# Mutating a minibinder against a YqcC-like domain-containing protein

The starting design was a 76-residue helical minibinder directed at a YqcC-like domain-containing protein from Chromatiales.

Target sequence: MENVRPSTDQMLRQLEHIAHEMQQAGLWSDERPSEEALASPNPFCFDTLAFEEWLQWKFLPQMRELLEQFGTPPENCSMAPLAEHQFLELEEDTDRLLAEITEFDNLAWHFFNAR

Starting binder sequence: SPEEELEKFYEEAAKALEEAIESGKSREELIDLFYEVMRELEELGEKLGIDPEAVKEVRRELIEIAARPLVGPLAN

Predicted starting complex, target first:
């Protein structure tokens, strides 16, 4: 089986799968956090945002921009372990969302390791 | 006390994660260590009957330490 490097379009589609599963799980909001909250210097904006808010309003837009502008994910993209443990606090069913985040991590890894 | 044991665990776990990051451990090694630390945290919380909110806070703090090396600059 060929070890094929994911395309930028494939990775962009995976971001849309994540957004879709956030919506299906009830974790998607139309209420944008304040600019102060989004400007937190802390990882995941943990002092001002829930993890799903960070995912929706910071991670997805910034990753989309990175892929669109530079055609590459970050080399160290391993979100699934952290997301899994952040989701332990949620009552919502996040199994499908976690699977899509895991697939994005897999695509990012293969982007750098297909060669 | 259970709370003191949790604090001691946090200090040891945070140190282990920070030392692994500073010594340049691979991503796979950091992921393995992170899962081990998370498993030990949950086991400690169950064993000692620690307030779930206290366990949640320690989990969040340990995730913060692992965030940048595992997610990269987009962590923040």

The binder's second helix lay against the target's helical residues P81, E84 and H85. Its third helix ran from the target's E89, past L82, to a loop carrying P43, F44 and F46, and its tail reached the target's Q62 and M63. All structures and effects described here came from computational prediction rather than measurement.

## Trial 1: E64A

The binder's E64, in the third helix, rested against the target's F46. E64A was predicted to leave the binder's hold much tighter than in the starting design, and was kept. Alanine still touched F46 and also met the target's P43. A small nonpolar side chain probably suited this hydrophobic loop better than a long, charged one.

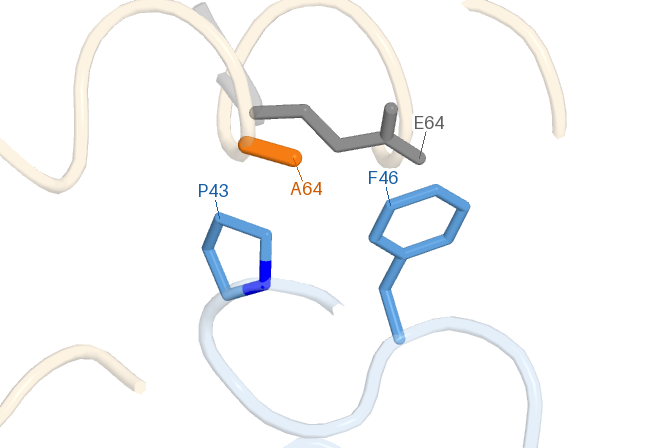
E64A beside the target's P43 and F46, with the old side chain gray, the new one orange and target residues blue. Throughout, dashed lines are the polar contacts of just the one model drawn; some don't hold up in repeat predictions, and the text doesn't count them.

## Trial 2: F34Q

In the second helix, F34 packed against the target's P81, L82 and H85. For predicted binding, F34Q was very harmful, so it was dropped. Glutamine touched and hydrogen-bonded to H85 but lost P81 and L82, while contacts shifted elsewhere. A polar bond apparently could not replace the ring's broad nonpolar surface.

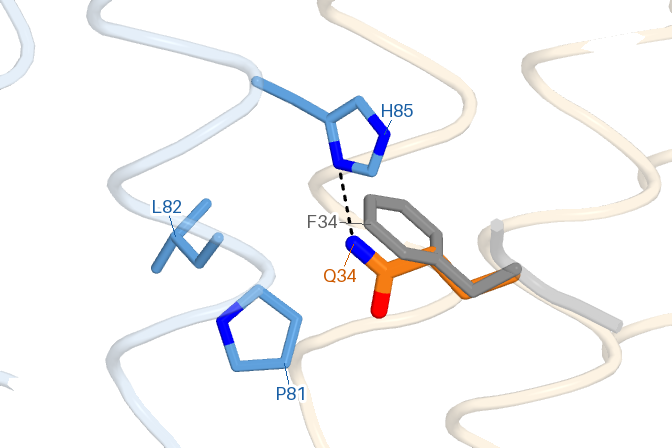
F34Q with the target's P81, L82 and H85.

## Trial 3: E40Q

E40, also in the second helix, had no lasting contact with the target. With E40Q applied, modelled binding was essentially maintained, and the mutation was not adopted. Glutamine stayed clear of the target too, so the charge here probably mattered little.

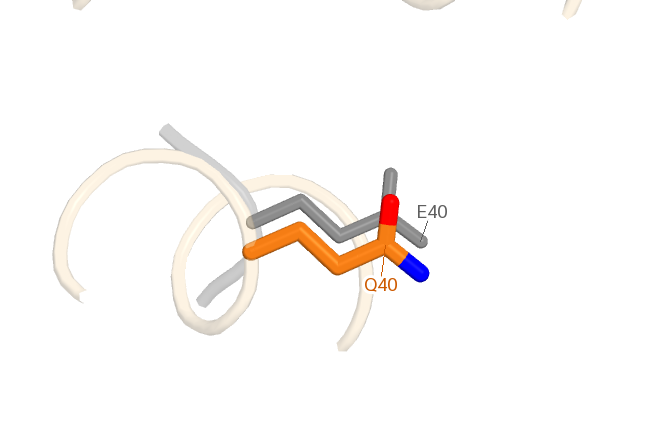
E40Q, with no target residue near enough to show.

## Trial 4: I63S

From the third helix, I63 touched the target's F44, L82, H85 and Q86. I63S left the predicted hold looser than in the best design so far, and was rejected. Serine made a hydrogen bond to Q86 but gave up the packing. It was probably too small and polar to fill the space between the target's loop and helix.

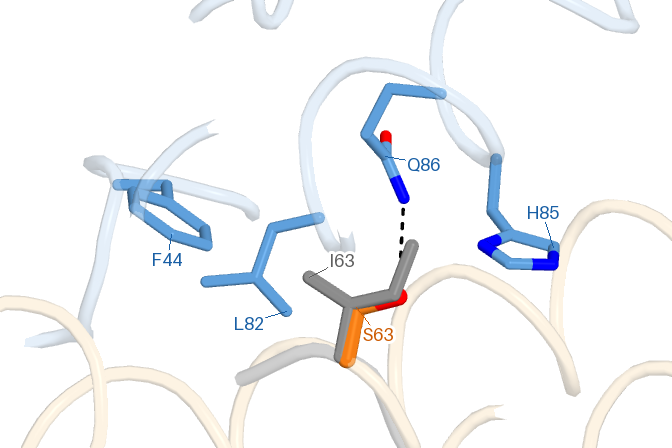
I63S among the target's F44, L82, H85 and Q86.

## Trial 5: M38L

M38, in the second helix, leaned on the target's H85. For computed binding, M38L was strongly detrimental and was discarded. The complex could no longer be modelled with confidence, so there were no reliable contacts to explain the result. Branched leucine may have fitted poorly where flexible methionine could adapt.

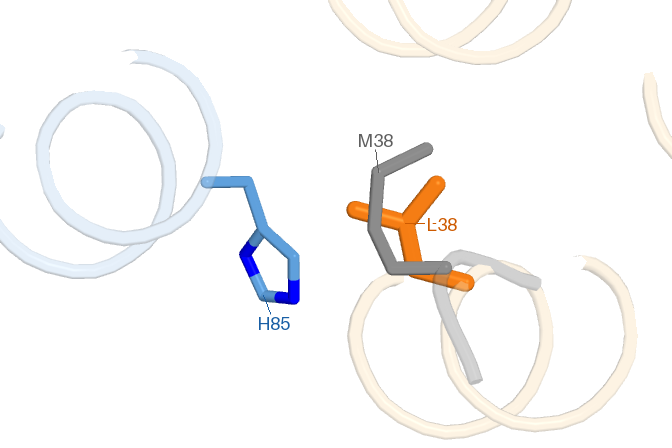
M38L next to the target's H85.

## Trial 6: A64K

The alanine introduced at binder position 64 touched the target's P43 and F46. With A64K applied, predicted binding was sharply reduced, so alanine stayed. Lysine retained only F46, and the binder's A67 also lost P43. Both charges had now fared worse than alanine, suggesting that a long polar side chain kept the helix from settling against the loop.

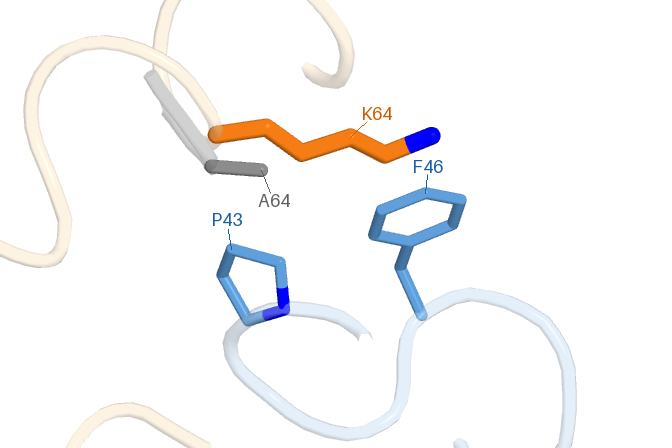
A64K beside the target's P43 and F46.

## Trial 7: L70I

Late in the third helix, L70 packed on the target's L82 and formed a backbone hydrogen bond with its S78. L70I left the modelled hold far looser and was set aside. Isoleucine preserved both interactions and added packing on S78, although the binder's Y35 lost its hydrogen bond to the target's E84. The contacts did not readily explain so large a loss; branching near the backbone may have disturbed the fit.

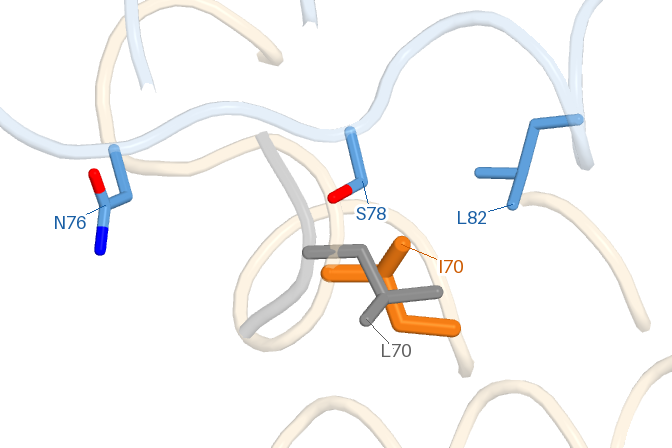
L70I with the target's N76, S78 and L82.

## Trial 8: R27Y

R27, in the second helix, hydrogen-bonded to the target's S78. For expected binding, R27Y was markedly harmful and was not retained. Tyrosine packed on the target's N76 and S78 and hydrogen-bonded to C77 and S78. However, the binder's I31 lost the target's P81, and A67 lost P43. The rigid ring may have made its local gains by shifting the rest of the binder.

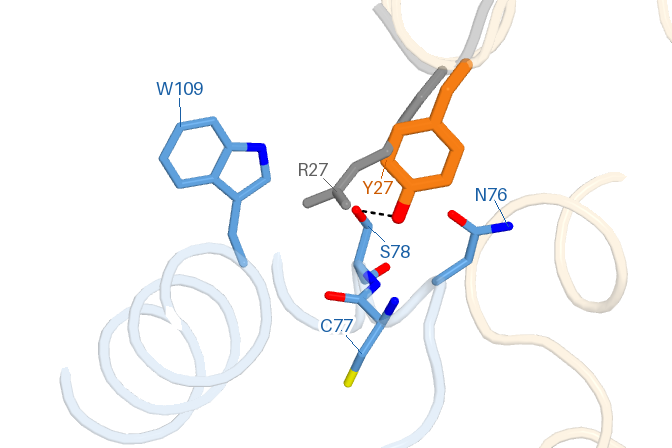
R27Y near the target's N76, C77, S78 and W109.

## Trial 9: A66V

A66, in the third helix, only grazed the target's L82. With A66V applied, predicted binding was enhanced, and E64A+A66V became the best design so far. Valine packed against L82, probably filling space that alanine had left open. The tail also adjusted: the binder's P73 met the target's P74 and E75, while its L74 traded the target's P74 for F59.

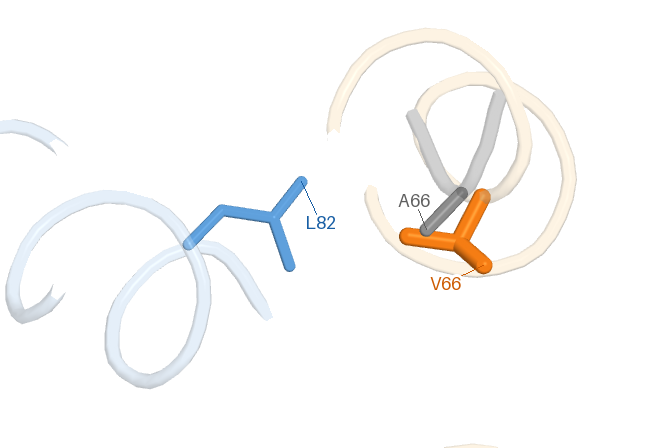
A66V next to the target's L82.

## Trial 10: Y35L

In the second helix, Y35 packed on the target's P81 and H85 and hydrogen-bonded to its E84. Y35L was predicted to loosen the hold greatly, so tyrosine remained. Leucine hardly reached P81 and H85 and had no hydroxyl for E84, and the binder's F34 lost H85 as well. Both the ring's reach and its polar tip probably contributed.

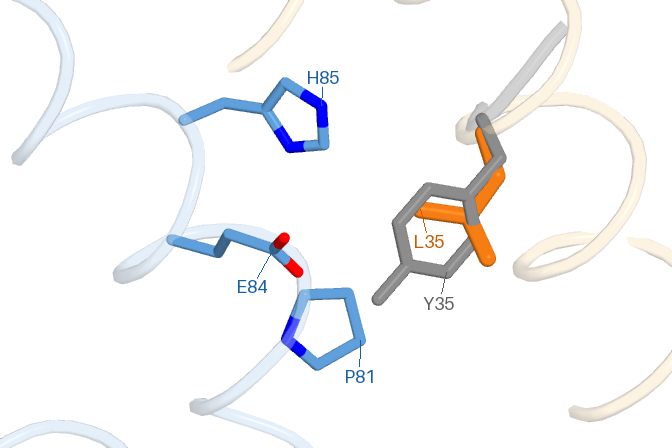
Y35L with the target's P81, E84 and H85.

## Trial 11: A75M

A75, in the binder's tail, packed against the target's F44 and shared a backbone hydrogen bond with it. For modelled binding, A75M was highly damaging and was rejected. Methionine touched the target's P43, F44 and W54, but the backbone bond disappeared, and the binder's V71, P73 and L74 each lost a partner. The extra bulk likely pushed the tail out of position.

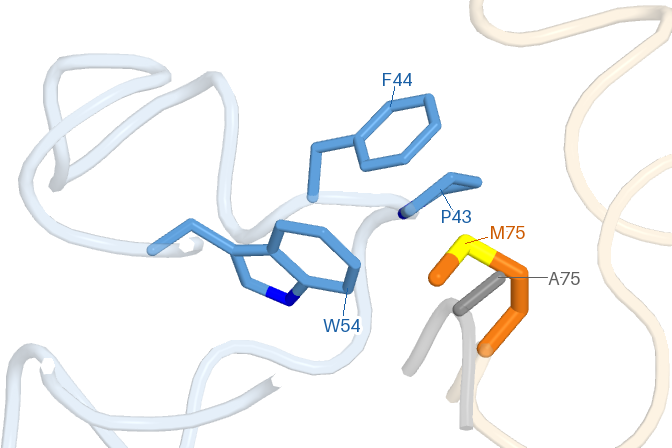
A75M among the target's P43, F44 and W54.

## Trial 12: S23A

S23, in the first helix, made no persistent contact with the target. With S23A applied, computed binding stayed about the same, and serine was kept. Alanine found no partner either, as expected for a position outside the interface.

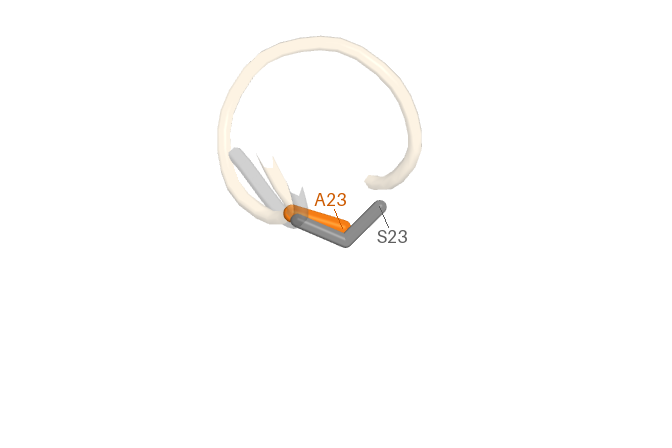
S23A, with no target residue close enough to draw.

## Trial 13: A67I

From the third helix, A67 rested on the target's P43 and F44. A67I left the predicted hold much looser and was dropped. Isoleucine retained those contacts and added the target's L82, but the binder's V66 lost L82 and its V71 lost F44. The larger side chain seemed to crowd out its neighbors.

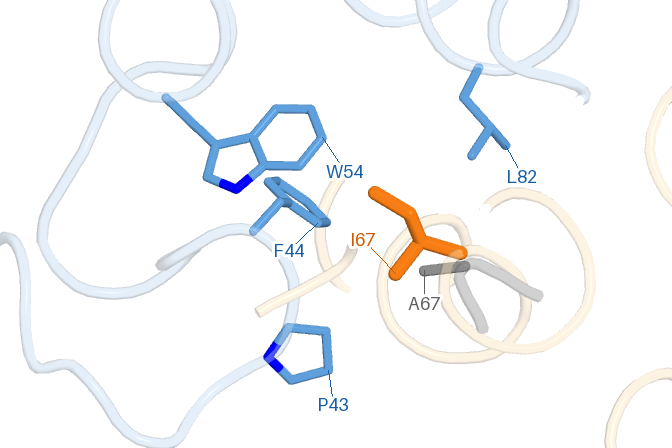
A67I among the target's P43, F44, W54 and L82.

## Trial 14: A67G

Position 67 thus still held alanine, against the target's P43 and F44. For predicted binding, A67G was beneficial, and it joined E64A+A66V in the best design so far. Glycine only brushed the target's F44 and L82, so no new contact explained the gain. Together with the isoleucine result, this suggested a tight spot where even a methyl group hindered close approach.

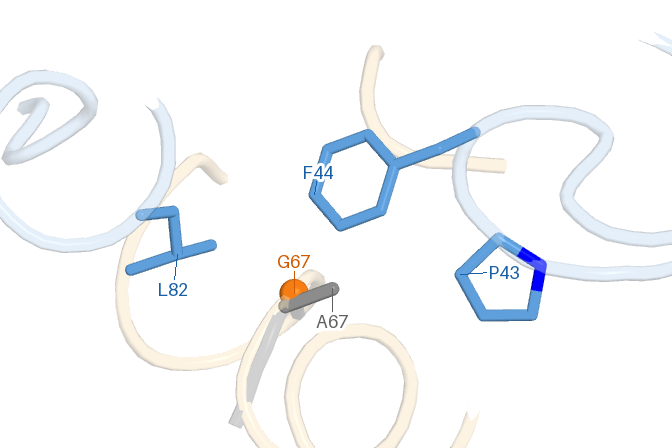
A67G with the target's P43, F44 and L82.

## Trial 15: A64V

The binder's A64 still sat against the target's P43 and F46. With A64V applied, expected binding was reduced, and alanine was retained. Valine touched the same residues, so the contacts alone gave no explanation. Since glutamate, lysine and nonpolar valine all trailed alanine, small size probably mattered here, though alanine's preference for helices may also have helped.

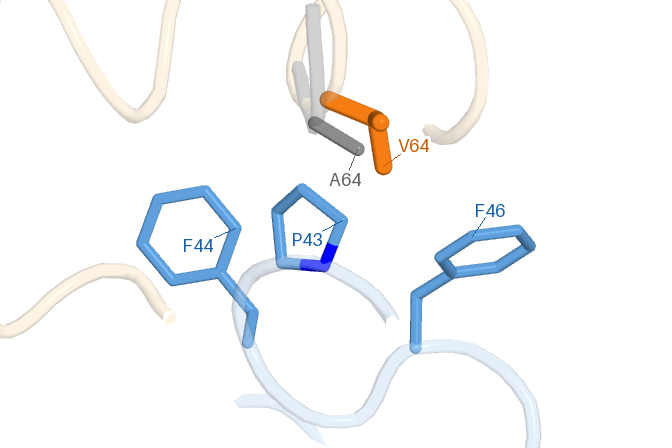
A64V beside the target's P43, F44 and F46.

## Trial 16: N76L

The binder's terminal N76 by now made only glancing contact with the target's P41, P43 and K58. N76L left the modelled hold about as it was, and was not carried forward. Leucine packed on P43, but a contact at a presumably mobile chain end seemed to add little.

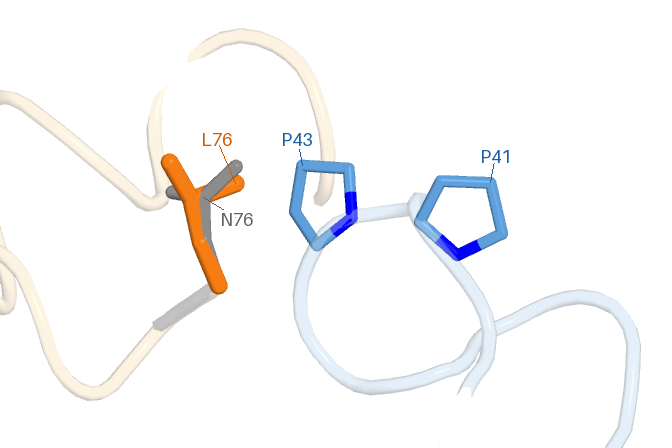
N76L near the target's P41 and P43.

## The final design

The best design overall was E64A+A66V+A67G. It was predicted to bind far better than the starting design, with a confidently modelled interface.

Final binder sequence: SPEEELEKFYEEAAKALEEAIESGKSREELIDLFYEVMRELEELGEKLGIDPEAVKEVRRELIAIVGRPLVGPLAN

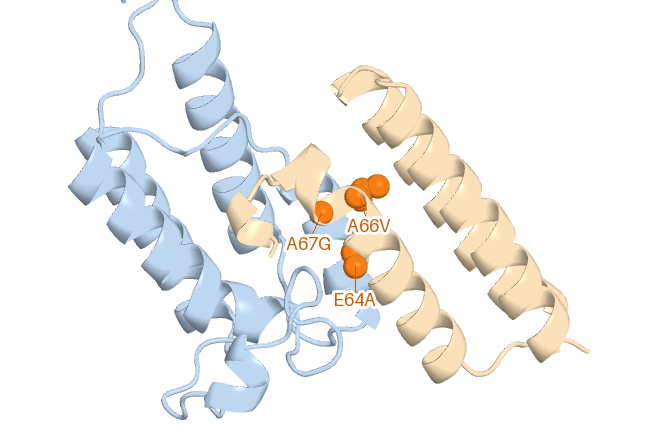
The final complex, with the target pale blue, the binder pale orange and the side chains that differ from the start as orange spheres.

## What this target wants from a binder

Against the target's P81, L82 and H85, the predictions favored substantial, largely nonpolar side chains: aromatic F34 and Y35, the latter also bonding to the target's E84, along with M38, I63, V66 and L70. Shape appeared to matter as much as hydrophobicity, since the seemingly conservative M38L and L70I both fared very poorly.

Facing the target's P43, F44 and F46 loop, they favored very small residues: alanine at binder position 64, glycine at 67 and alanine at 75, where a backbone hydrogen bond tied the tail to F44. Near the target's S78, arginine was preferred to tyrosine at binder position 27. The substitutions tried at binder positions 23, 40 and 76 made little difference.

The predictions argued against bulk or charge at the positions facing that loop, against exchanging nonpolar packing for a polar bond, and against adding contacts that cost neighboring residues their own.